# Side-chain swaps in a nanobody against an EthD domain-containing protein

An arginine on a helix marks the binding site of this EthD domain-containing protein, placing a positive charge beside a patch of aromatic and aliphatic residues.

Target sequence: MVGPDGPAPVEGEGLGDGPVRLIAFVKRREGTTREEFLEHWRDRHGPLIRDTPGLARHIERYEQMAARPGDRSGWDGVAVQQFRSWSDFVGLLSDPAAAAMRADEEAFLDPASTKVVFTADRVVVIGDDALTSDVEMTLDEPVTPLDELSPEGGREPRERSR

Starting nanobody: QVQLQESGGGLVQAGGSLRLSCAASGSKVRNSDMGWYRQAPGKQREFVAISYLGNLFEAGSVKGRFTISRDNAKNTVYLQMNSLEPEDTAVYYCNVATPEGSYWGQGTQVTVSA

Co-folded model of the target and the binder:
């Protein structure tokens, strides 16, 4: 018997013990406007996750980043989700409360178009981690009610993905 | 409602292989998360493998020996179990999670003899 016994088992491949971070690229459900999508995401989906213990207890960090008006990528937004462990990520997926999350996603997303990337630790090449994080929260941003936004709709999703 | 048809378990000697299947039919199964869990006597159910948004994951304890795969056209998930050890003896459950709920198979006994 000469073959290598194989690499050291497991820790260097796939999911490890440390934080699990994923980045989800999402498209709105066919038949919804951009404004309807953003309102539902911010005002219904986010609070659903935050206020449901079977969902929230698994999640260390959840951020929503809407595509800017005029973006031409074909995506409507990006969610960043971080879990303290692989067990927490799988725990979210298998929690009985996750059915409500999945059902709510169908109301404003196209789940089949969603694509996810699981990322390694972040490396900051330029910048200061704290440099701009508080500016948007303290600025007097225009209060643009979503019902007042002009339809920049007509941007056709070019493809559906998960 | 979702119905699950599990198959592929049985008795095998250590070092052997088995392949489990779980076919799902019913409402919203094409966009479901599908996976495998197991429960050994006297232990809590533990995660084995899952198919999530086109990504396939195996638990660390079985990685390299067990492989999950999914046939989306048939809404069927498979678990190929190689290099089986007596510690793999358990009832293996298929799970299918949809927007309507989480559905579990009846369980398939896998017994690995020394």
């Amino acid at each position: 018997m000469v073959g290598p016994d194989g690499p050291a088992p497991v820790e260097g491949e796939g999911l490890g013990d440390g934080p699990v971070r994923l980045i989800a690229f999402v498209k709105r459900r066919e038949g919804t406007t951009r404004e309807e999508f953003l309102e539902h995401w911010r005002d219904r989906h986010g609070p659903l996750i935050r206020d449901t213990p079977g969902l929230a207890r698994h999640i260390e960090r959840y951020e929503q980043m809407a595509a800017r008006p005029g973006d031409r990528s074909g995506w409507d937004g990006v969610a960043v989700q971080q879990f303290r462990s692989w067990s927490d990520f799988v725990g979210l997926l298998s929690d009985p409360a996750a059915a409500a999350m999945r059902a709510d996603e169908e109301a404003f997303l196209d789940p089949a178009s969603t694509k996810v990337v699981f990322t390694a630790d972040r490396v900051v090449v330029i910048g200061d981690d704290a440099l701009t994080s508080d500016v948007e929260m303290t600025l007097d941003e225009p209060v643009t009610p979503l019902d007042e936004l002009s339809p920049e709709g007509g941007r056709e999703p070019r493809e559906r993905s998960r | 409602q979702v119905q699950l048809q599990e198959s592929g378990g049985g008795l095998v000697q250590a070092g052997g292989s088995l392949r489990l299947s779980c076919a799902a039919s019913g409402s919203k199964v094409r966009n479901s998360d599908m996976g495998w869990y197991r429960q050994a006597p006297g232990k809590q159910r533990e995660f084995v493998a899952i198919s999530y948004l086109g990504n396939l994951f195996e638990a660390g304890s079985v990685k390299g020996r067990f492989t999950i795969s999914r046939d989306n056209a048939k809404n069927t998930v498979y678990l190929q179990m190689n290099s089986l050890e007596p510690e793999d003896t358990a009832v293996y459950y298929c799970n299918v999670a949809t927007p309507e709920g989480s559905y579990w198979g009846q369980g398939t006994q896998v017994t690995v003899s020394a």

All structures are computer models, and every effect on binding is predicted from them rather than measured. Residues are numbered sequentially along each chain, without an antibody numbering scheme.

At the start, binder Asp33 and Lys28 in CDR1 form salt bridges with target Arg102 and Glu106, respectively. CDR2 covers target Trp86, Phe89, Leu93 and Phe118, while binder Pro99 in CDR3 rests against the arginine's helix. Each variant is built on and compared with the parent sequence, the best design up to that point.

## 1. D33Q + G101M

With D33Q + G101M, predicted affinity falls sharply. No reliable binding pose emerges. Glutamine removes the charge that binder Asp33 offers target Arg102, and methionine adds bulk where Gly101 only grazes target Ala99. Either swap could be responsible.

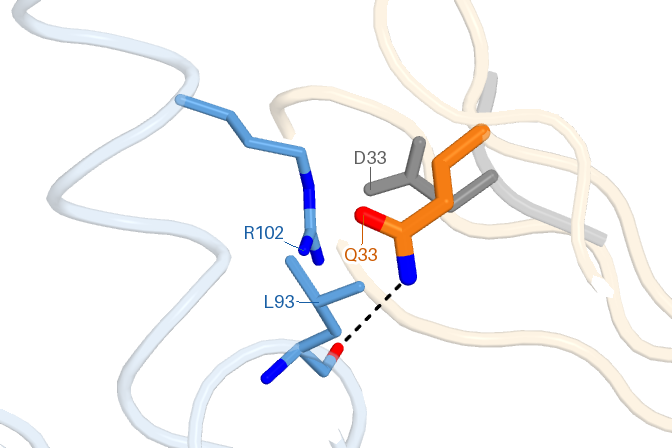
D33Q beside target Leu93 and Arg102, with the old side chain gray, the new one orange and target residues blue. Only one of the repeated predictions is pictured each time, with dashes for its possible hydrogen bonds; the text counts only contacts that most of the models share.

## 2. K28H + N31W

The K28H + N31W variant ranks worse. Binder His28 hydrogen-bonds to target Glu106, replacing the lysine's salt bridge and packing. Nearby, Trp31 lies against target Pro111, whereas Asn31 only brushes target Ala112. The nanobody shifts and gains contacts elsewhere, but its Ile50 leaves target Leu93. The added packing apparently fails to offset the losses.

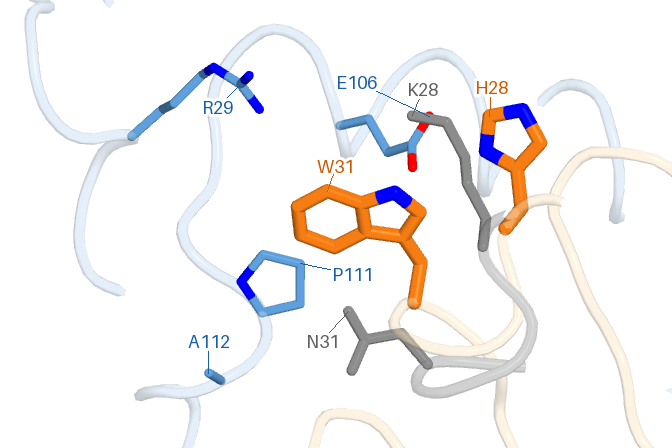
K28H + N31W with target Glu106, Pro111 and Ala112.

## 3. P99L + E100I

The predicted effect of P99L + E100I is negative. Binder Leu99 retains proline's packing against target Arg102 and Glu106 but loses Ala103, and position 100 remains marginal. As the pose moves, binder Lys28 and Ile50 lose their partners. Leucine may fit this helix face less comfortably than compact proline.

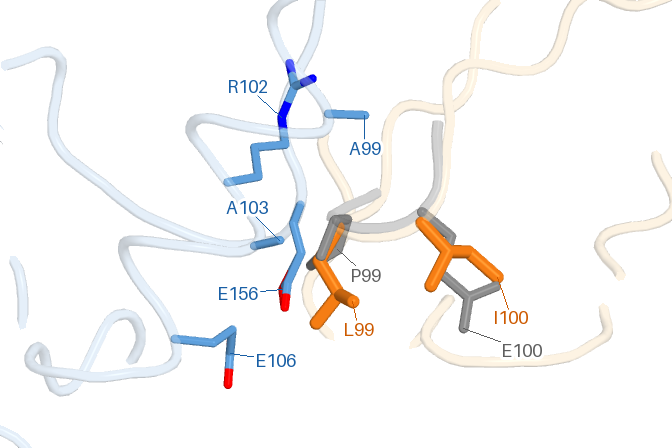
P99L + E100I near target Ala99, Arg102, Ala103 and Glu106, with the old binder laid onto the new pose.

## 4. L53N + A97R + G101S

L53N + A97R + G101S ranks far worse. The variant cannot be placed on the target with confidence, although all three original residues make only glancing contacts. Binder Ala97 sits near target Arg102, so an arginine there could bring crowding and charge repulsion, but its effect is not isolated.

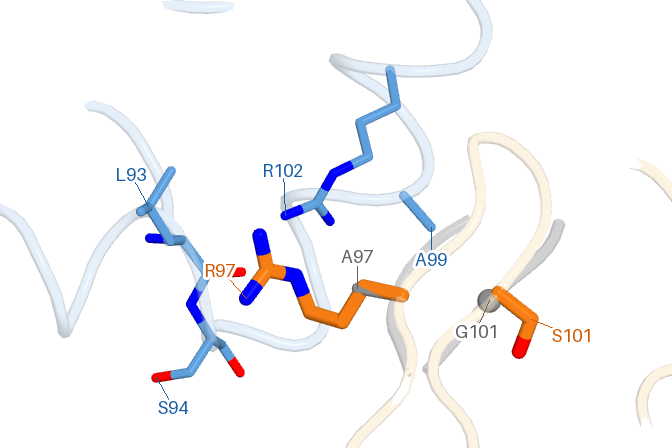
A97R + G101S laid onto the parent's pose, near target Leu93, Ser94, Ala99 and Arg102.

## 5. D33N + Y52R

Predicted affinity falls steeply with D33N + Y52R, and the modelled complex has no dependable arrangement. Asparagine resembles binder Asp33 in shape but cannot form its salt bridge with target Arg102. In CDR2, arginine introduces a charge where the Tyr52 ring meets hydrophobic target Phe89, Leu93 and Phe118. Both changes are plausibly costly.

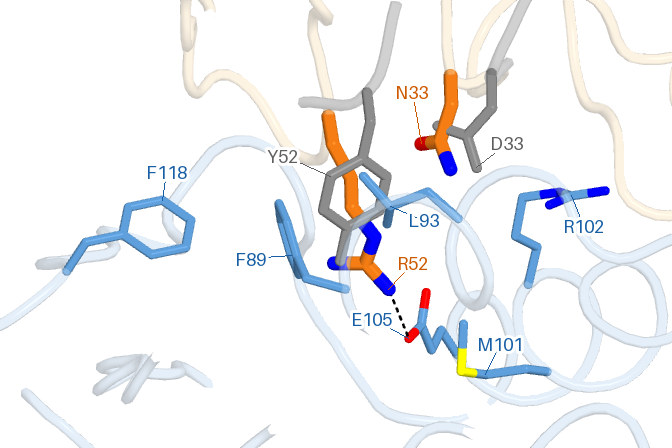
D33N + Y52R among target Phe89, Leu93, Arg102 and Phe118.

## 6. I50Y + G101Y

I50Y + G101Y has a strongly negative predicted effect. There is no trustworthy pose from which to read new contacts. Binder Ile50 in CDR2 already sits against target Leu93, so tyrosine may be too large there. Replacing Gly101 could also restrict the CDR3 backbone.

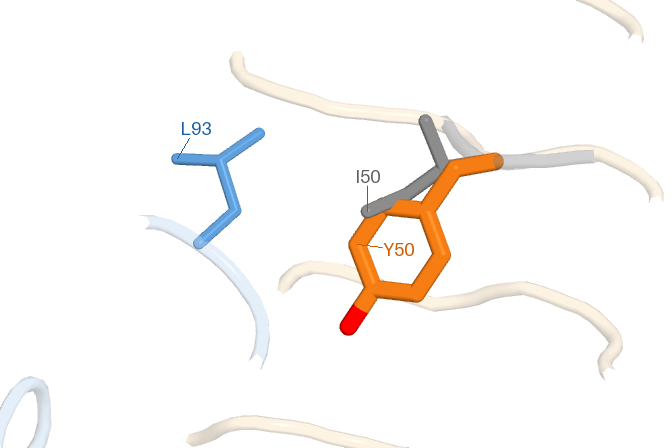
I50Y beside target Leu93, with the variant laid onto the parent's pose.

## 7. Y52V + L53I

With Y52V + L53I, predicted affinity falls. Binder Val52 scarcely reaches target Phe89 and Leu93 and loses Phe118. In the shifted pose, Ile53 packs against target Val116, which Leu53 only skims. That gain probably cannot replace the broad surface of the aromatic ring.

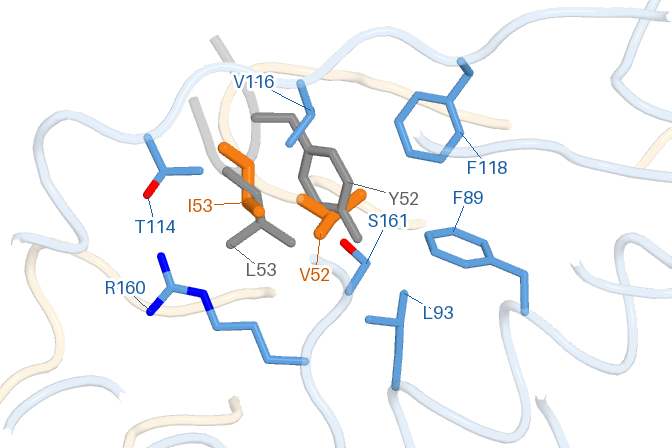
Y52V + L53I with target Phe89, Leu93, Val116 and Phe118.

## 8. T98N + S102V

With T98N + S102V, predicted affinity rises. In CDR3, Val102 settles against target Ser94, whereas Ser102 has no stable partner. Binder Asn98, like threonine, only grazes target Ala99 and Arg102. The new valine contact is a plausible contributor, though the pose also moves and neither swap is tested alone. Both enter the parent sequence.

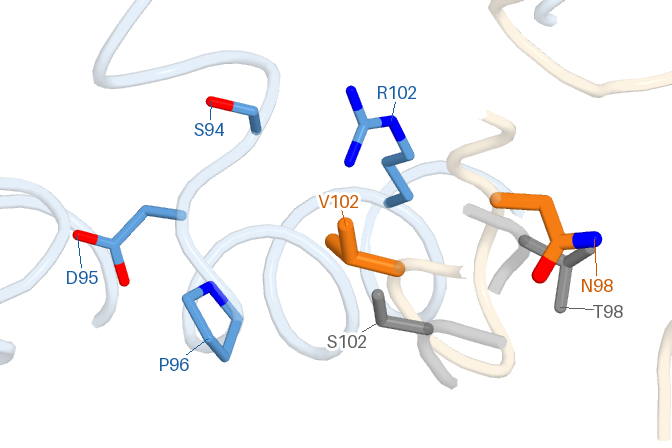
T98N + S102V near target Ser94, Asp95, Pro96 and Arg102.

## 9. L53K + E58Y + P99S

L53K + E58Y + P99S ranks better and becomes the parent sequence. Binder Ser99 keeps proline's packing against target Arg102 and Ala103, and it hydrogen-bonds to Glu106, a natural partner for a small polar residue. The long Lys53 side chain turns light contacts with target Thr114 and Val116 into packing. In the same loop, Tyr58 brushes target Glu13 and Leu15, where glutamate makes no lasting contact.

The pose shifts, bringing binder Leu56 onto target Pro9 and breaking the salt bridge from binder Lys28, which therefore appears dispensable. The three swaps' contributions cannot be separated.

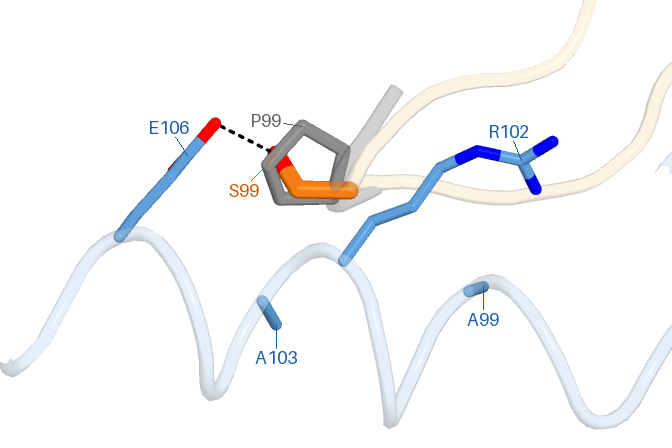
P99S beside target Ala99, Arg102, Ala103 and Glu106.

## 10. D33E + S99V

The predicted effect of D33E + S99V is strongly negative. Binder Glu33 keeps the charge yet loses the salt bridge to target Arg102, suggesting that side-chain length matters too. Val99 still packs along the helix but gives up serine's hydrogen bond to target Glu106. Packing against target Thr114 and Pro9 also disappears.

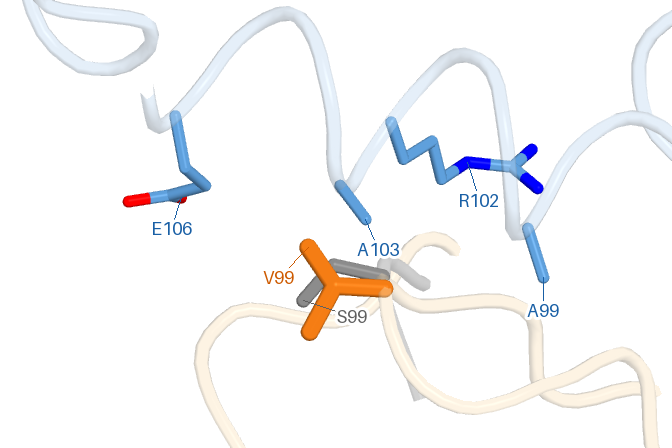
S99V beside target Ala99, Arg102, Ala103 and Glu106.

## 11. N55D + Y58L

N55D + Y58L leaves predicted affinity essentially unchanged. In CDR2, Asp55 stays at the fringe of the hydrophobic patch, much like asparagine, while Leu58 trades tyrosine's faint contacts for packing against target Pro9. Binder Lys28 regains its salt bridge, but Val102 leaves target Pro96. Gains and losses may cancel, and neither swap is kept.

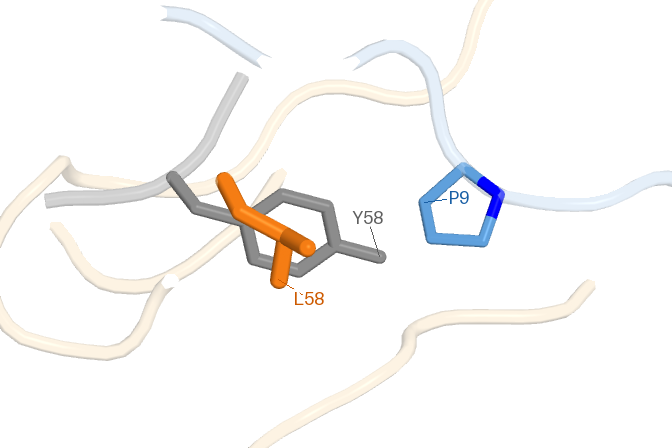
Y58L next to target Pro9.

## 12. N55L + A97G

The predicted effect of N55L + A97G is positive, and both swaps carry forward. Binder Leu55 packs against target Val10 and Phe118, where asparagine makes only slight contacts. A nonpolar side chain likely suits these neighbors. Gly97, like alanine, hardly meets target Arg102, but it could contribute by changing CDR3 flexibility.

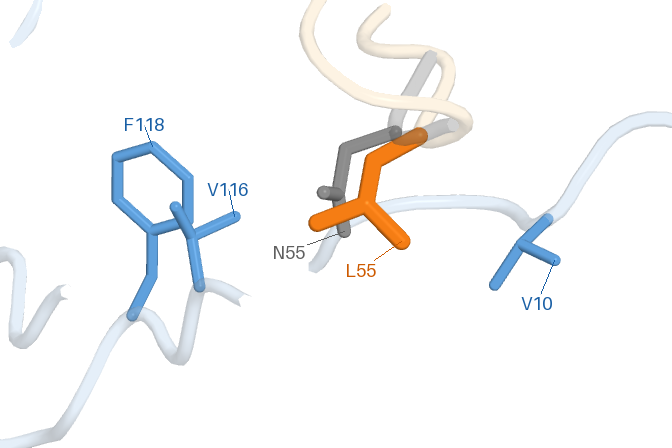
N55L with target Val10, Val116 and Phe118.

## 13. Y52M + L55F + S99Q

Y52M + L55F + S99Q ranks far worse. In the parent sequence, Tyr52 spans target Leu22, Phe89, Leu93, Val116 and Phe118, of which methionine retains only Leu93. Binder Phe55 keeps target Val10 but exchanges Phe118 for Val116, and binder Gln99 lacks the hydrogen bond to target Glu106. The pose moves, and both hydrophobic and polar anchoring appear to suffer.

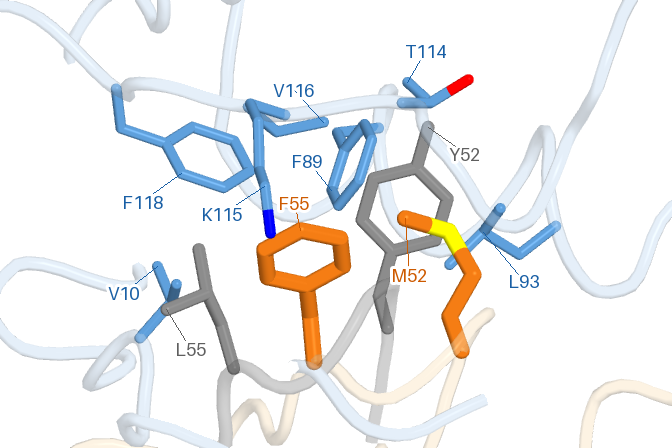
Y52M + L55F among target Val10, Phe89, Leu93, Val116 and Phe118.

## 14. M34L + L56D

Predicted affinity rises with M34L + L56D, and both join the parent sequence. Binder position 34 in CDR1 has no persistent target contact before or after. In CDR2, Asp56 keeps leucine's backbone hydrogen bond with target Val10 but loses the one with Gly12, along with packing against Pro9. The pose shifts, and the contacts do not explain the improvement.

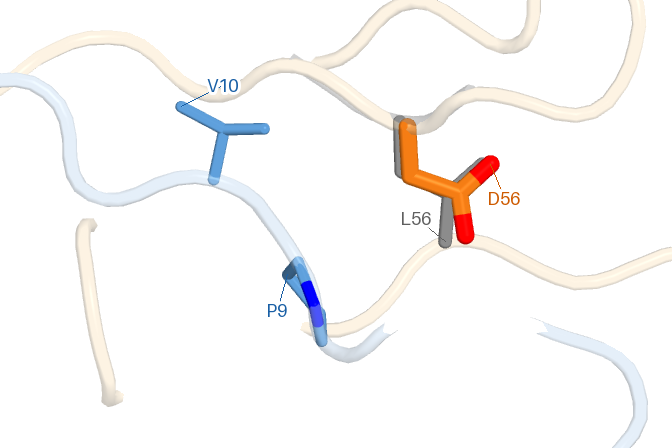
L56D beside target Pro9 and Val10.

## 15. A59M + S99I + G101L

For A59M + S99I + G101L, predicted affinity falls heavily. Binder Ile99 loses serine's packing and hydrogen bond, merely grazing target Ala99. Leu101 reaches target Ser94, unlike glycine, but in the altered pose binder Asp33 no longer packs against target Arg102. Position 59 in CDR2 still has no steady partner. Added bulk may displace CDR3 from the helix.

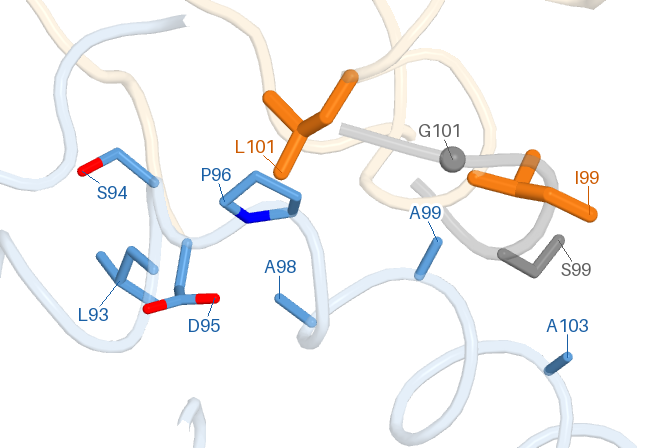
S99I + G101L near target Ser94, Pro96, Ala99 and Ala103.

## Final design and target preferences

Variant 14 is the best overall, ranking far better than the start with a confidently predicted interface. It carries M34L + L53K + N55L + L56D + E58Y + A97G + T98N + P99S + S102V.

Final sequence: QVQLQESGGGLVQAGGSLRLSCAASGSKVRNSDLGWYRQAPGKQREFVAISYKGLDFYAGSVKGRFTISRDNAKNTVYLQMNSLEPEDTAVYYCNVGNSEGVYWGQGTQVTVSA

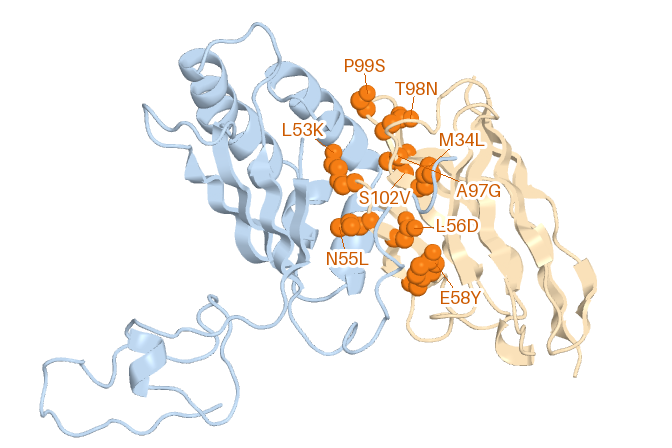
The final complex, with the target pale blue, the binder pale orange and side chains that differ from the start as orange spheres.

Because every variant combines swaps, preferences at single positions remain inferences. Over the target's hydrophobic patch, the predictions favor aromatic Tyr52 and nonpolar Leu55 on the binder, supported by Phe57 and the long Lys53 side chain. Along the charged helix, they favor short, acidic Asp33 opposite target Arg102 and small, hydrogen-bonding Ser99 opposite target Glu106.

Around these anchors, binder Val102 and Trp104 cover target Ser94, and binder Tyr37, Phe47 and Ile50 surround target Val90. A target loop adds a backbone hydrogen bond from Val10 to binder Asp56 and a salt bridge from Glu11 to binder Lys63.

The predictions disfavor binders that neutralize or lengthen Asp33, remove the Tyr52 ring, put a larger side chain at position 99 or replace Gly101. On thinner evidence, they also disfavor bulky residues at positions 50 and 97.